Mutating a minibinder against endoribonuclease L-PSP

The starting design is an 82-residue minibinder that lays its fourth strand alongside a strand of its target, endoribonuclease L-PSP from Oscillospiraceae. All structures and binding changes here are computed, and none has been checked by experiment.

Target sequence: MKHEKIQIVPPNSLKTKWSRAIRYGDLIFTTAHSAARPDGSMPTTPEEQIRGCFESLKNTLEAGGSGMDMVLHCDCFLAHREDFALMNQIFDEYFLGQGVPTTRSVTEVTFTAPKFLFEIQAIAGVKD

Starting design: VSGEQRIVVEVDGYRVRFLVRPSPYPRSPSRPLYVVRVVIDDADSEDDDWSSPGAKANLLTTWDPAEGSLEDLAREIVDAYR

The predicted pose of the binder on its target:
């Protein structure tokens, strides 16, 4: 496998000064994904944000040639621990039935702006 | 899996090289998706190494043929690059 640092740029992703993800060999490292839309707007409910983050992660992994079934580790960040049960419910919709379960951490944090309710970052493998 | 293709498009003085593979994660059973490696350099570049460190851009993205051609995608990437 070539040791090359390749930027992953999913279609319609929010433009930032850092990479959304990097593929190096058969590993993918993502930035923390929020539910921010391309225009910068943010869904207002925890459910909308959690689903948006998981969809954004899925799109990023697929752009890198991976998928949710190949997540090796993820860090989940919550603004409010009261949302933990809801997050787990939605997490199961995306991660259950995906073979060997991912490792995971879940942490309550103070985000850089109050509009953020949830973020996720991940390390994934590539099967090919 | 058979289906890997090398496609070259020229846009506004840039050579845009695509390495196209089917995604194992289609949009739906009837709507295929492709993973594309995109390498951009000057149109007159003689470098044929797809992992060249001298390329102006080198990235991975998806291509959904229902949303446009590879030529359409090349124009979008070049416009964003410029």
């Amino acid at each position: 496998m070539k040791h090359e640092k390749i930027q992953i740029v999913p279609p319609n992703s929010l433009k930032t000064k850092w990479s959304r993800a990097i593929r190096y060999g058969d590993l993918i490292f993502t930035t923390a994904h929020s539910a921010a839309r391309p225009d910068g707007s943010m869904p207002t409910t925890p459910e909308e944000q959690i689903r948006g983050c998981f969809e954004s992660l899925k799109n990023t992994l697929e752009a890198g040639g991976s998928g949710m079934d190949m997540v090796l580790h993820c860090d989940c960040f919550l603004a409010h621990r009261e949302d933990f049960a809801l997050m787990n419910q939605i997490f199961d919709e995306y991660f259950l039935g995906q073979g060997v379960p991912t490792t995971r951490s879940v942490t309550e944090v103070t985000f850089t702006a109050p509009k953020f309710l949830f973020e996720i970052q991940a390390i994934a493998g590539v099967k090919d | 899996v058979s289906g890997e293709q090398r496609i070259v498009v020229e846009v506004d003085g840039y050579r845009v090289r695509f390495l196209v593979r089917p995604s194992p994660y289609p949009r739906s059973p009837s709507r295929p998706l492709y993973v594309v490696r995109v390498v951009i350099d000057d149109a007159d570049s003689e470098d044929d190494d797809w992992s060249s460190p001298g390329a102006k851009a080198n990235l991975l993205t998806t291509w959904d043929p229902a949303e446009g051609s590879l030529e359409d995608l090349a124009r979008e990437i070049v416009d964003a690059y410029r």

The binder's Leu60 pairs backbone to backbone with target Gln7 and Val9, and its neighbors Leu59 and Thr61 also meet Val9. A binder loop rests Tyr25 on the target loop around Gly67, while binder Arg21, Arg27 and Arg37 form salt bridges with target Asp128, Glu62 and Glu4, respectively. This design is the first reference, meaning the best so far, on which each new design is built and against which it is judged.

What does Y25R/T61Y do? Tyr25 lies against target Glu62, Ser66, Gly67 and Asp69, hydrogen bonding to the last, while Thr61 hydrogen bonds to the backbone of target Val9.

Result: Predicted affinity is lower. The binder can no longer be placed reliably, and this design cannot separate the effects of the two mutations.

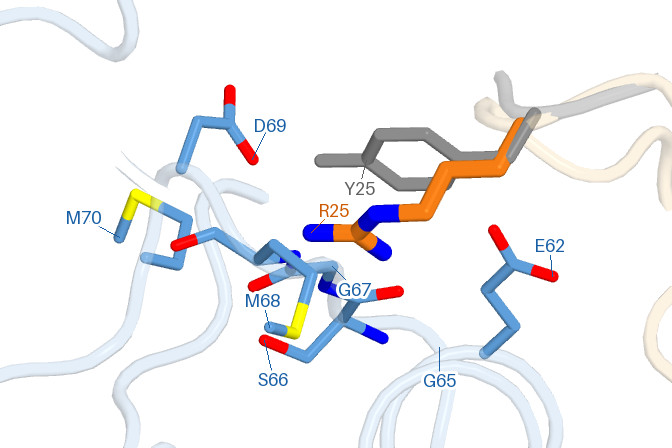
Y25R overlaid on the reference pose near target Glu62, Ser66, Gly67 and Asp69, with the old side chain gray, the new one orange and target residues blue. These views use one predicted model apiece and draw its polar contacts as dashes; the discussion ignores those that don't recur across predictions.

How about S51Q, where a loop serine hydrogen bonds to target Lys2?

Result: Predicted affinity is about the same, so the reference stands. Gln51 only grazes target Glu4, perhaps trading one minor contact for another.

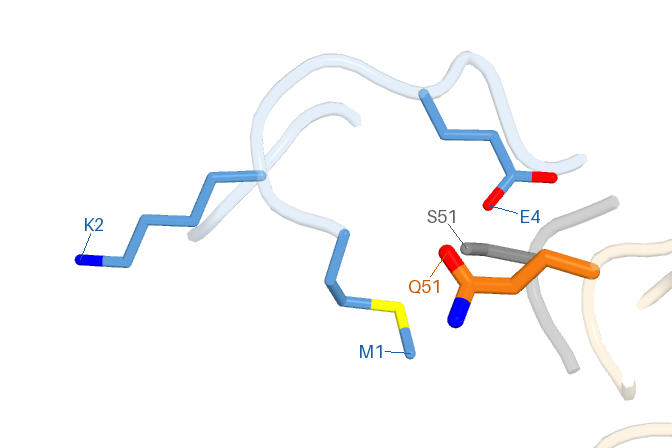
S51Q beside target Met1, Lys2 and Glu4.

What happens with S51K/T61Y, which replaces the hydrogen-bond partners of target Lys2 and Val9?

Result: The pair is computed to be strongly unfavorable. Again a design containing Tyr61 has no dependable bound position, though Lys51 could contribute.

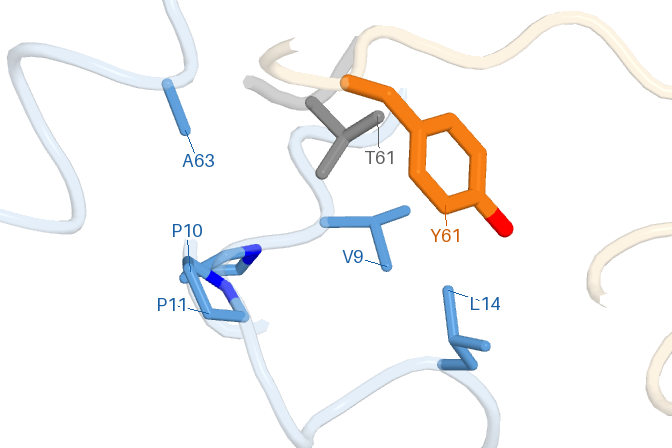
T61Y near target Val9, Pro10, Pro11, Leu14 and Ala63.

And T61Y alone, changing only the threonine bonded to target Val9?

Result: This is expected to be a much weaker binder, with no clear placement. Tyr61 is therefore enough to do the damage. Threonine suits strands and holds its hydroxyl near the backbone, whereas tyrosine is probably too long to make the same bond.

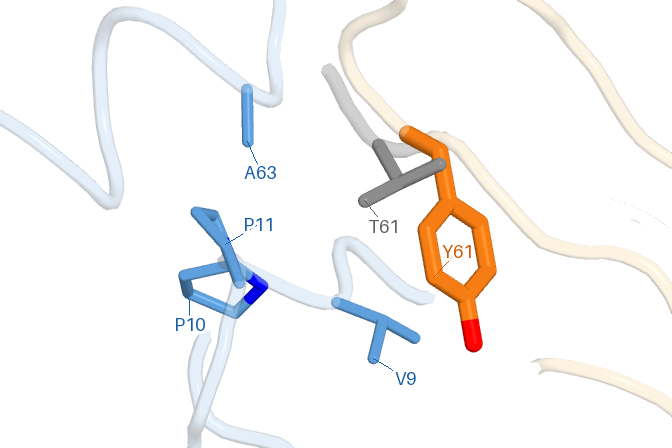
T61Y with target Val9, Pro10, Pro11 and Ala63.

What does L59F bring to the fourth strand, where leucine leans on target Val9?

Result: Predicted affinity is higher, and this becomes the reference. Phe59 covers target Gln7 as well as Val9, and binder Thr62 picks up contact with target Glu62. The broad ring likely buries more of the paired strand.

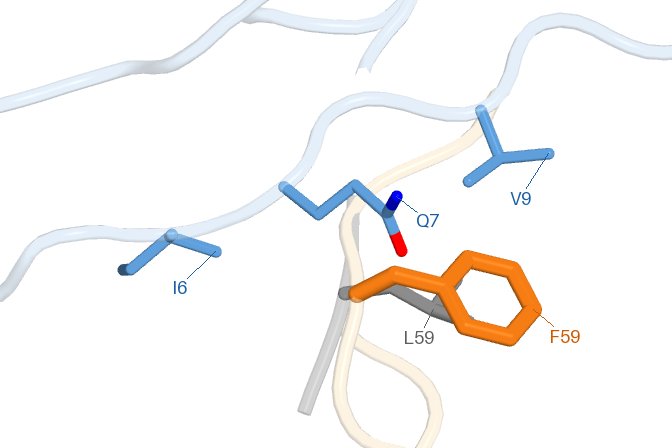
L59F opposite target Ile6, Gln7 and Val9.

Does F59Y matter, adding a hydroxyl to the ring over target Gln7 and Val9?

Result: The mutation is computed to be roughly neutral, and Phe59 stays. Tyrosine touches the same residues, suggesting that the ring is what counts.

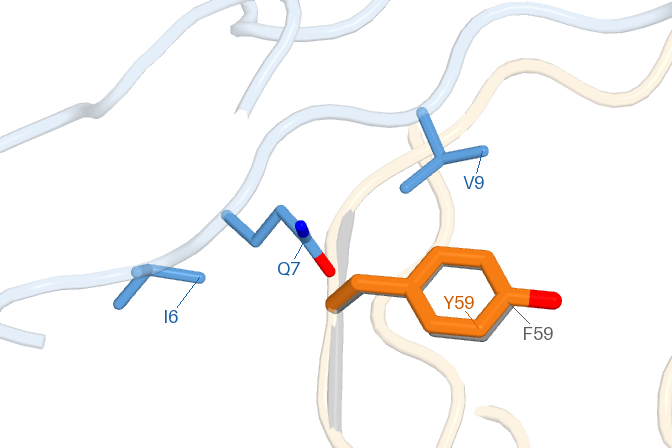
F59Y alongside target Ile6, Gln7 and Val9.

What about R21M/F59D? In the current reference, Arg21 has no lasting contact with the target, while Phe59 covers target Gln7 and Val9.

Result: Predicted affinity is far lower, and the binding arrangement is uncertain. Putting a small, charged aspartate against a nonpolar valine is a plausible cause, but neither mutation is tested alone.

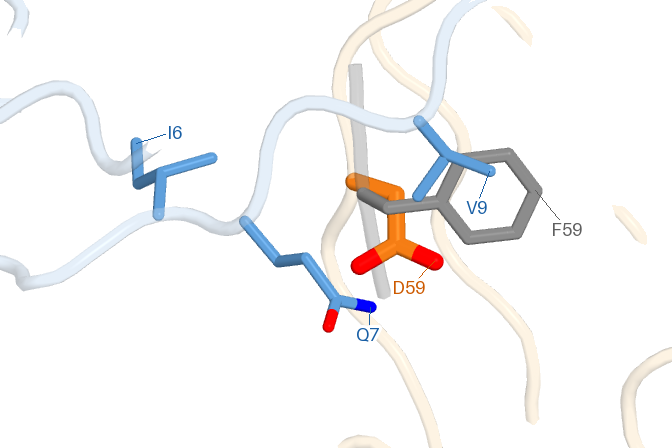
F59D near target Ile6, Gln7 and Val9.

How does L60F fare? Besides pairing with the target backbone, Leu60 nestles against target Ile6, Ile8 and Arg23.

Result: It is computed to be unfavorable. Phe60 keeps those contacts, but binder Thr62 loses touch with target Glu62. The bulkier ring may shift the strand, though the contacts offer little explanation.

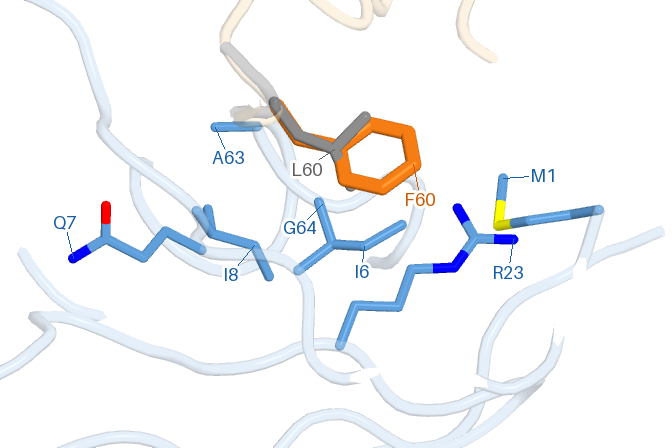
L60F among target Ile6, Ile8, Arg23 and Gly64.

What if F59I puts a branched aliphatic side chain in place of the ring on target Gln7 and Val9?

Result: The design is expected to be a weaker binder. Like the original leucine, Ile59 reaches only target Val9, supporting the idea that covering Gln7 helps.

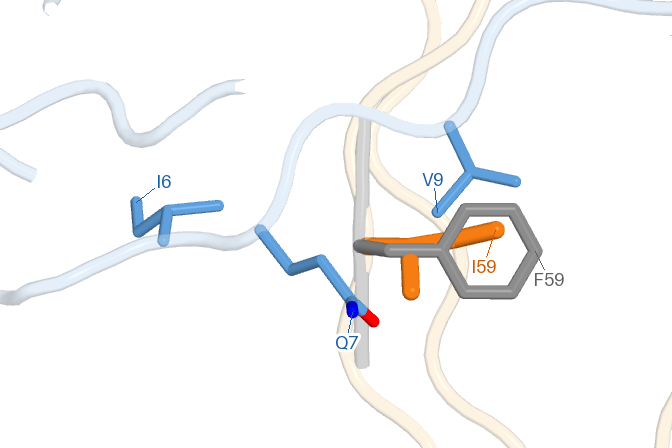
F59I facing target Ile6, Gln7 and Val9.

What comes of N58S, shortening a strand residue that just brushes target Gln7?

Result: Predicted affinity holds level, and the mutation is not kept. Ser58 skims target Ile6 and Gln7, and binder Arg37 gains contact with that isoleucine. The position seems peripheral.

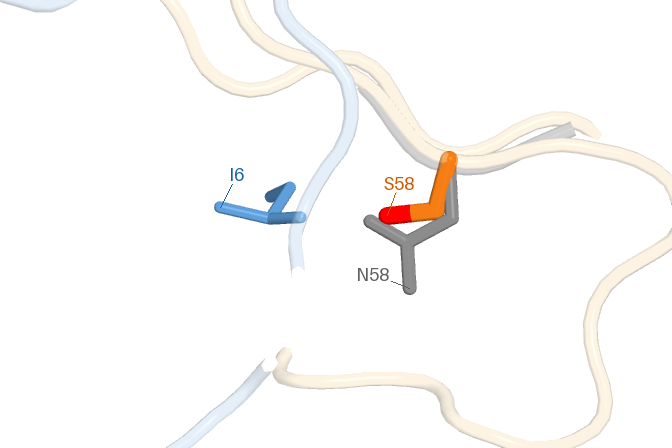
N58S next to target Ile6.

What does V35K do on the third strand, where valine sits against target Gly65?

Result: Predicted affinity falls, even though Lys35 forms a salt bridge with target Asp128 and binder Tyr25 gains contact with target Lys127. A charge pair that is probably exposed to water may not repay the loss of close packing against glycine.

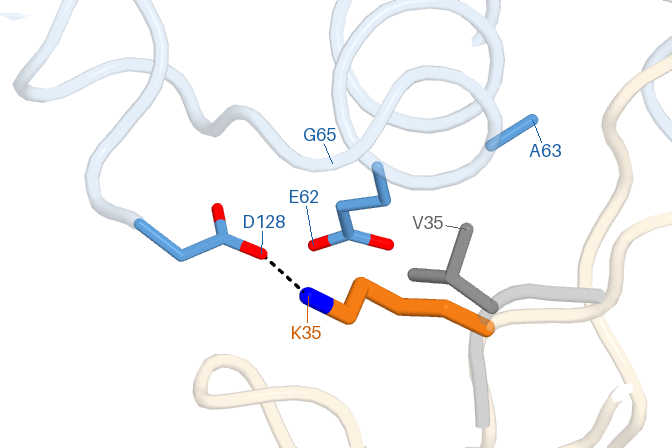
V35K with target Glu62, Ala63, Gly65 and Asp128.

How about T62M, lengthening a side chain that meets Glu62 and Ala63 on a target helix?

Result: No real change in affinity is predicted, so Thr62 remains. Methionine keeps both contacts and adds target Pro11 and Asn59, but extra contact alone apparently earns little at this partly polar site.

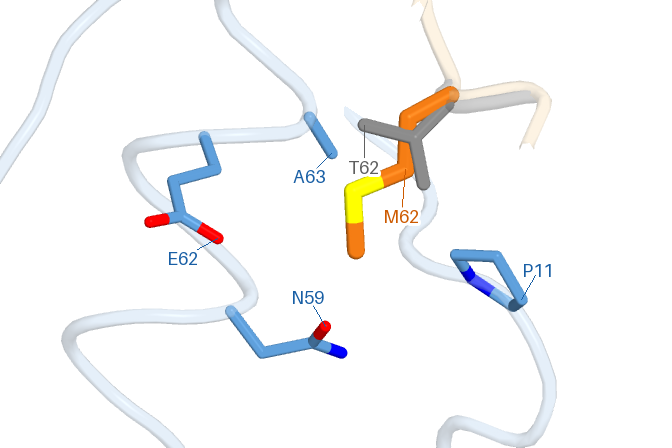
T62M among target Pro11, Asn59, Glu62 and Ala63.

What follows from F59Y/L60K? Phe59 covers target Gln7 and Val9, and Leu60 fits against target Ile6, Ile8 and Arg23.

Result: A much weaker binder is expected, and no trustworthy bound arrangement emerges. Since F59Y alone is neutral, Lys60 is the likely cause, as it would put a positive charge beside the target's isoleucines and a positive arginine.

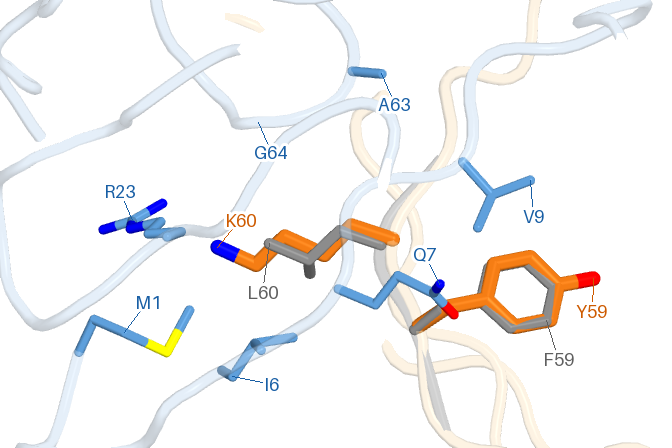
F59Y/L60K overlaid on the reference pose near target Ile6, Gln7, Val9 and Arg23.

What does S51Q do in the current reference, where Ser51 lightly touches target Glu4?

Result: It is computed to be favorable and joins L59F in the reference. Gln51 lies more fully against target Glu4, which may outweigh binder Arg21 drawing near the similarly charged target Arg23. The same mutation is neutral in the starting design, so its value seems to depend on context.

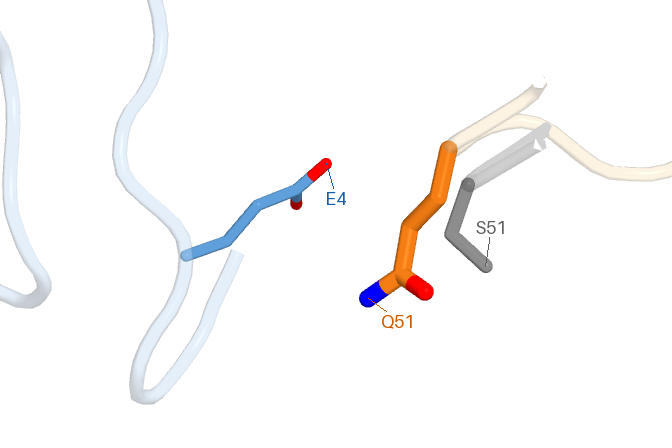
S51Q beside target Glu4.

What about R27K/T62K? Arg27 forms a salt bridge with target Glu62, and Thr62 touches that glutamate and target Ala63.

Result: Predicted affinity rises, and both mutations enter the reference. Lys27 keeps the salt bridge. Lys62 reaches the same target residues as methionine, adding a hydrogen bond to Asn59 and a salt bridge to Glu62. Binder Arg21 moves away from target Arg23, and binder Tyr25 leaves target Glu62. The new polar bonds could explain the gain, but neither mutation is isolated.

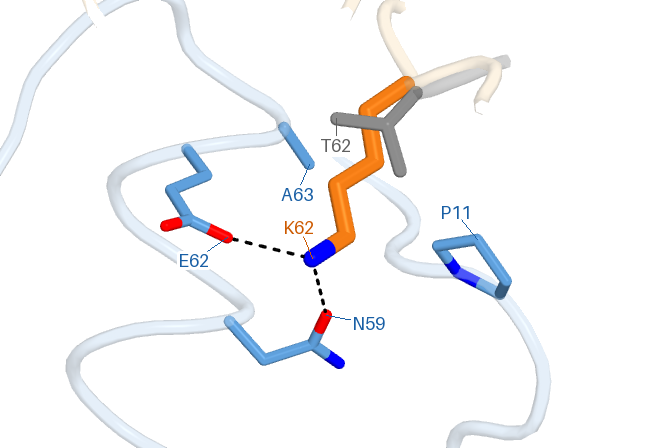
T62K among target Pro11, Asn59, Glu62 and Ala63.

Does S30D matter, adding negative charge at a loop position with no consistent target contact?

Result: It is computed to be neutral and is left out. Asp30 also finds no regular partner on the target.

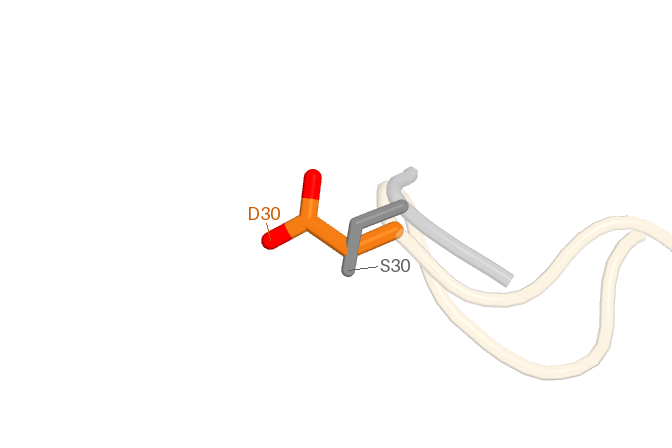
S30D, with no target residue near enough to draw.

And P22L, replacing a second-strand proline that makes no persistent contact with the target?

Result: Predicted affinity is essentially unchanged, so Pro22 stays. Leucine likewise sits outside the interface, which probably explains the indifference.

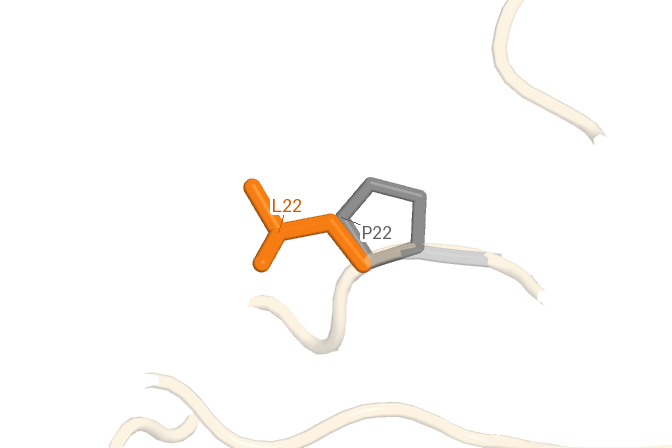
P22L, with no target residue close enough to show.

The best design carries R27K/S51Q/L59F/T62K. Its interface is modelled with confidence, and it is expected to be a much stronger binder than the starting design.

Final design: VSGEQRIVVEVDGYRVRFLVRPSPYPKSPSRPLYVVRVVIDDADSEDDDWQSPGAKANFLTKWDPAEGSLEDLAREIVDAYR

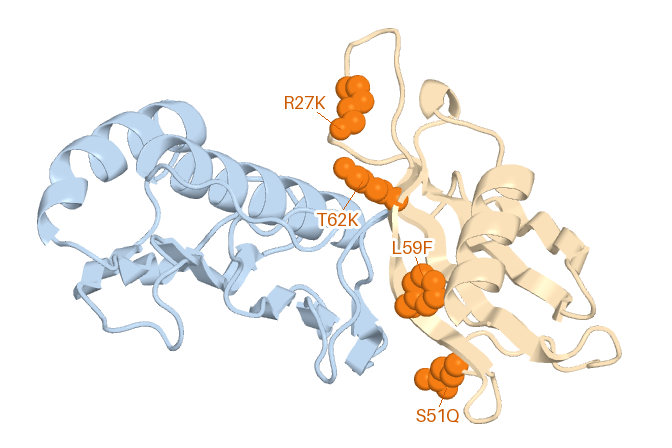
The final complex, with the target pale blue, the binder pale orange and the mutated side chains as orange spheres.

For this target, the predictions favor a binder strand paired with the backbone of target Gln7 and Val9. Along that strand, they prefer an aromatic ring at 59 to cover both residues, leucine at 60 against target Ile6, Ile8 and Arg23, and threonine at 61 to hydrogen bond to the target backbone. Lysine at 62, favored in combination with lysine at 27, supplies polar partners for the target helix.

Around this core, the favored binder sets Gln51 and Arg37 against target Glu4, a compact Val35 on target Gly65, and Tyr25 on the target loop bearing Asp69. Binder positions 22, 30 and 58 tolerate the mutations tried. The predictions argue against tyrosine at 61, phenylalanine or lysine at 60, lysine at 35, and aliphatic side chains, probably also aspartate, at 59. A new contact or salt bridge does not by itself raise predicted affinity, because it has to be worth more than what the old side chain supplies.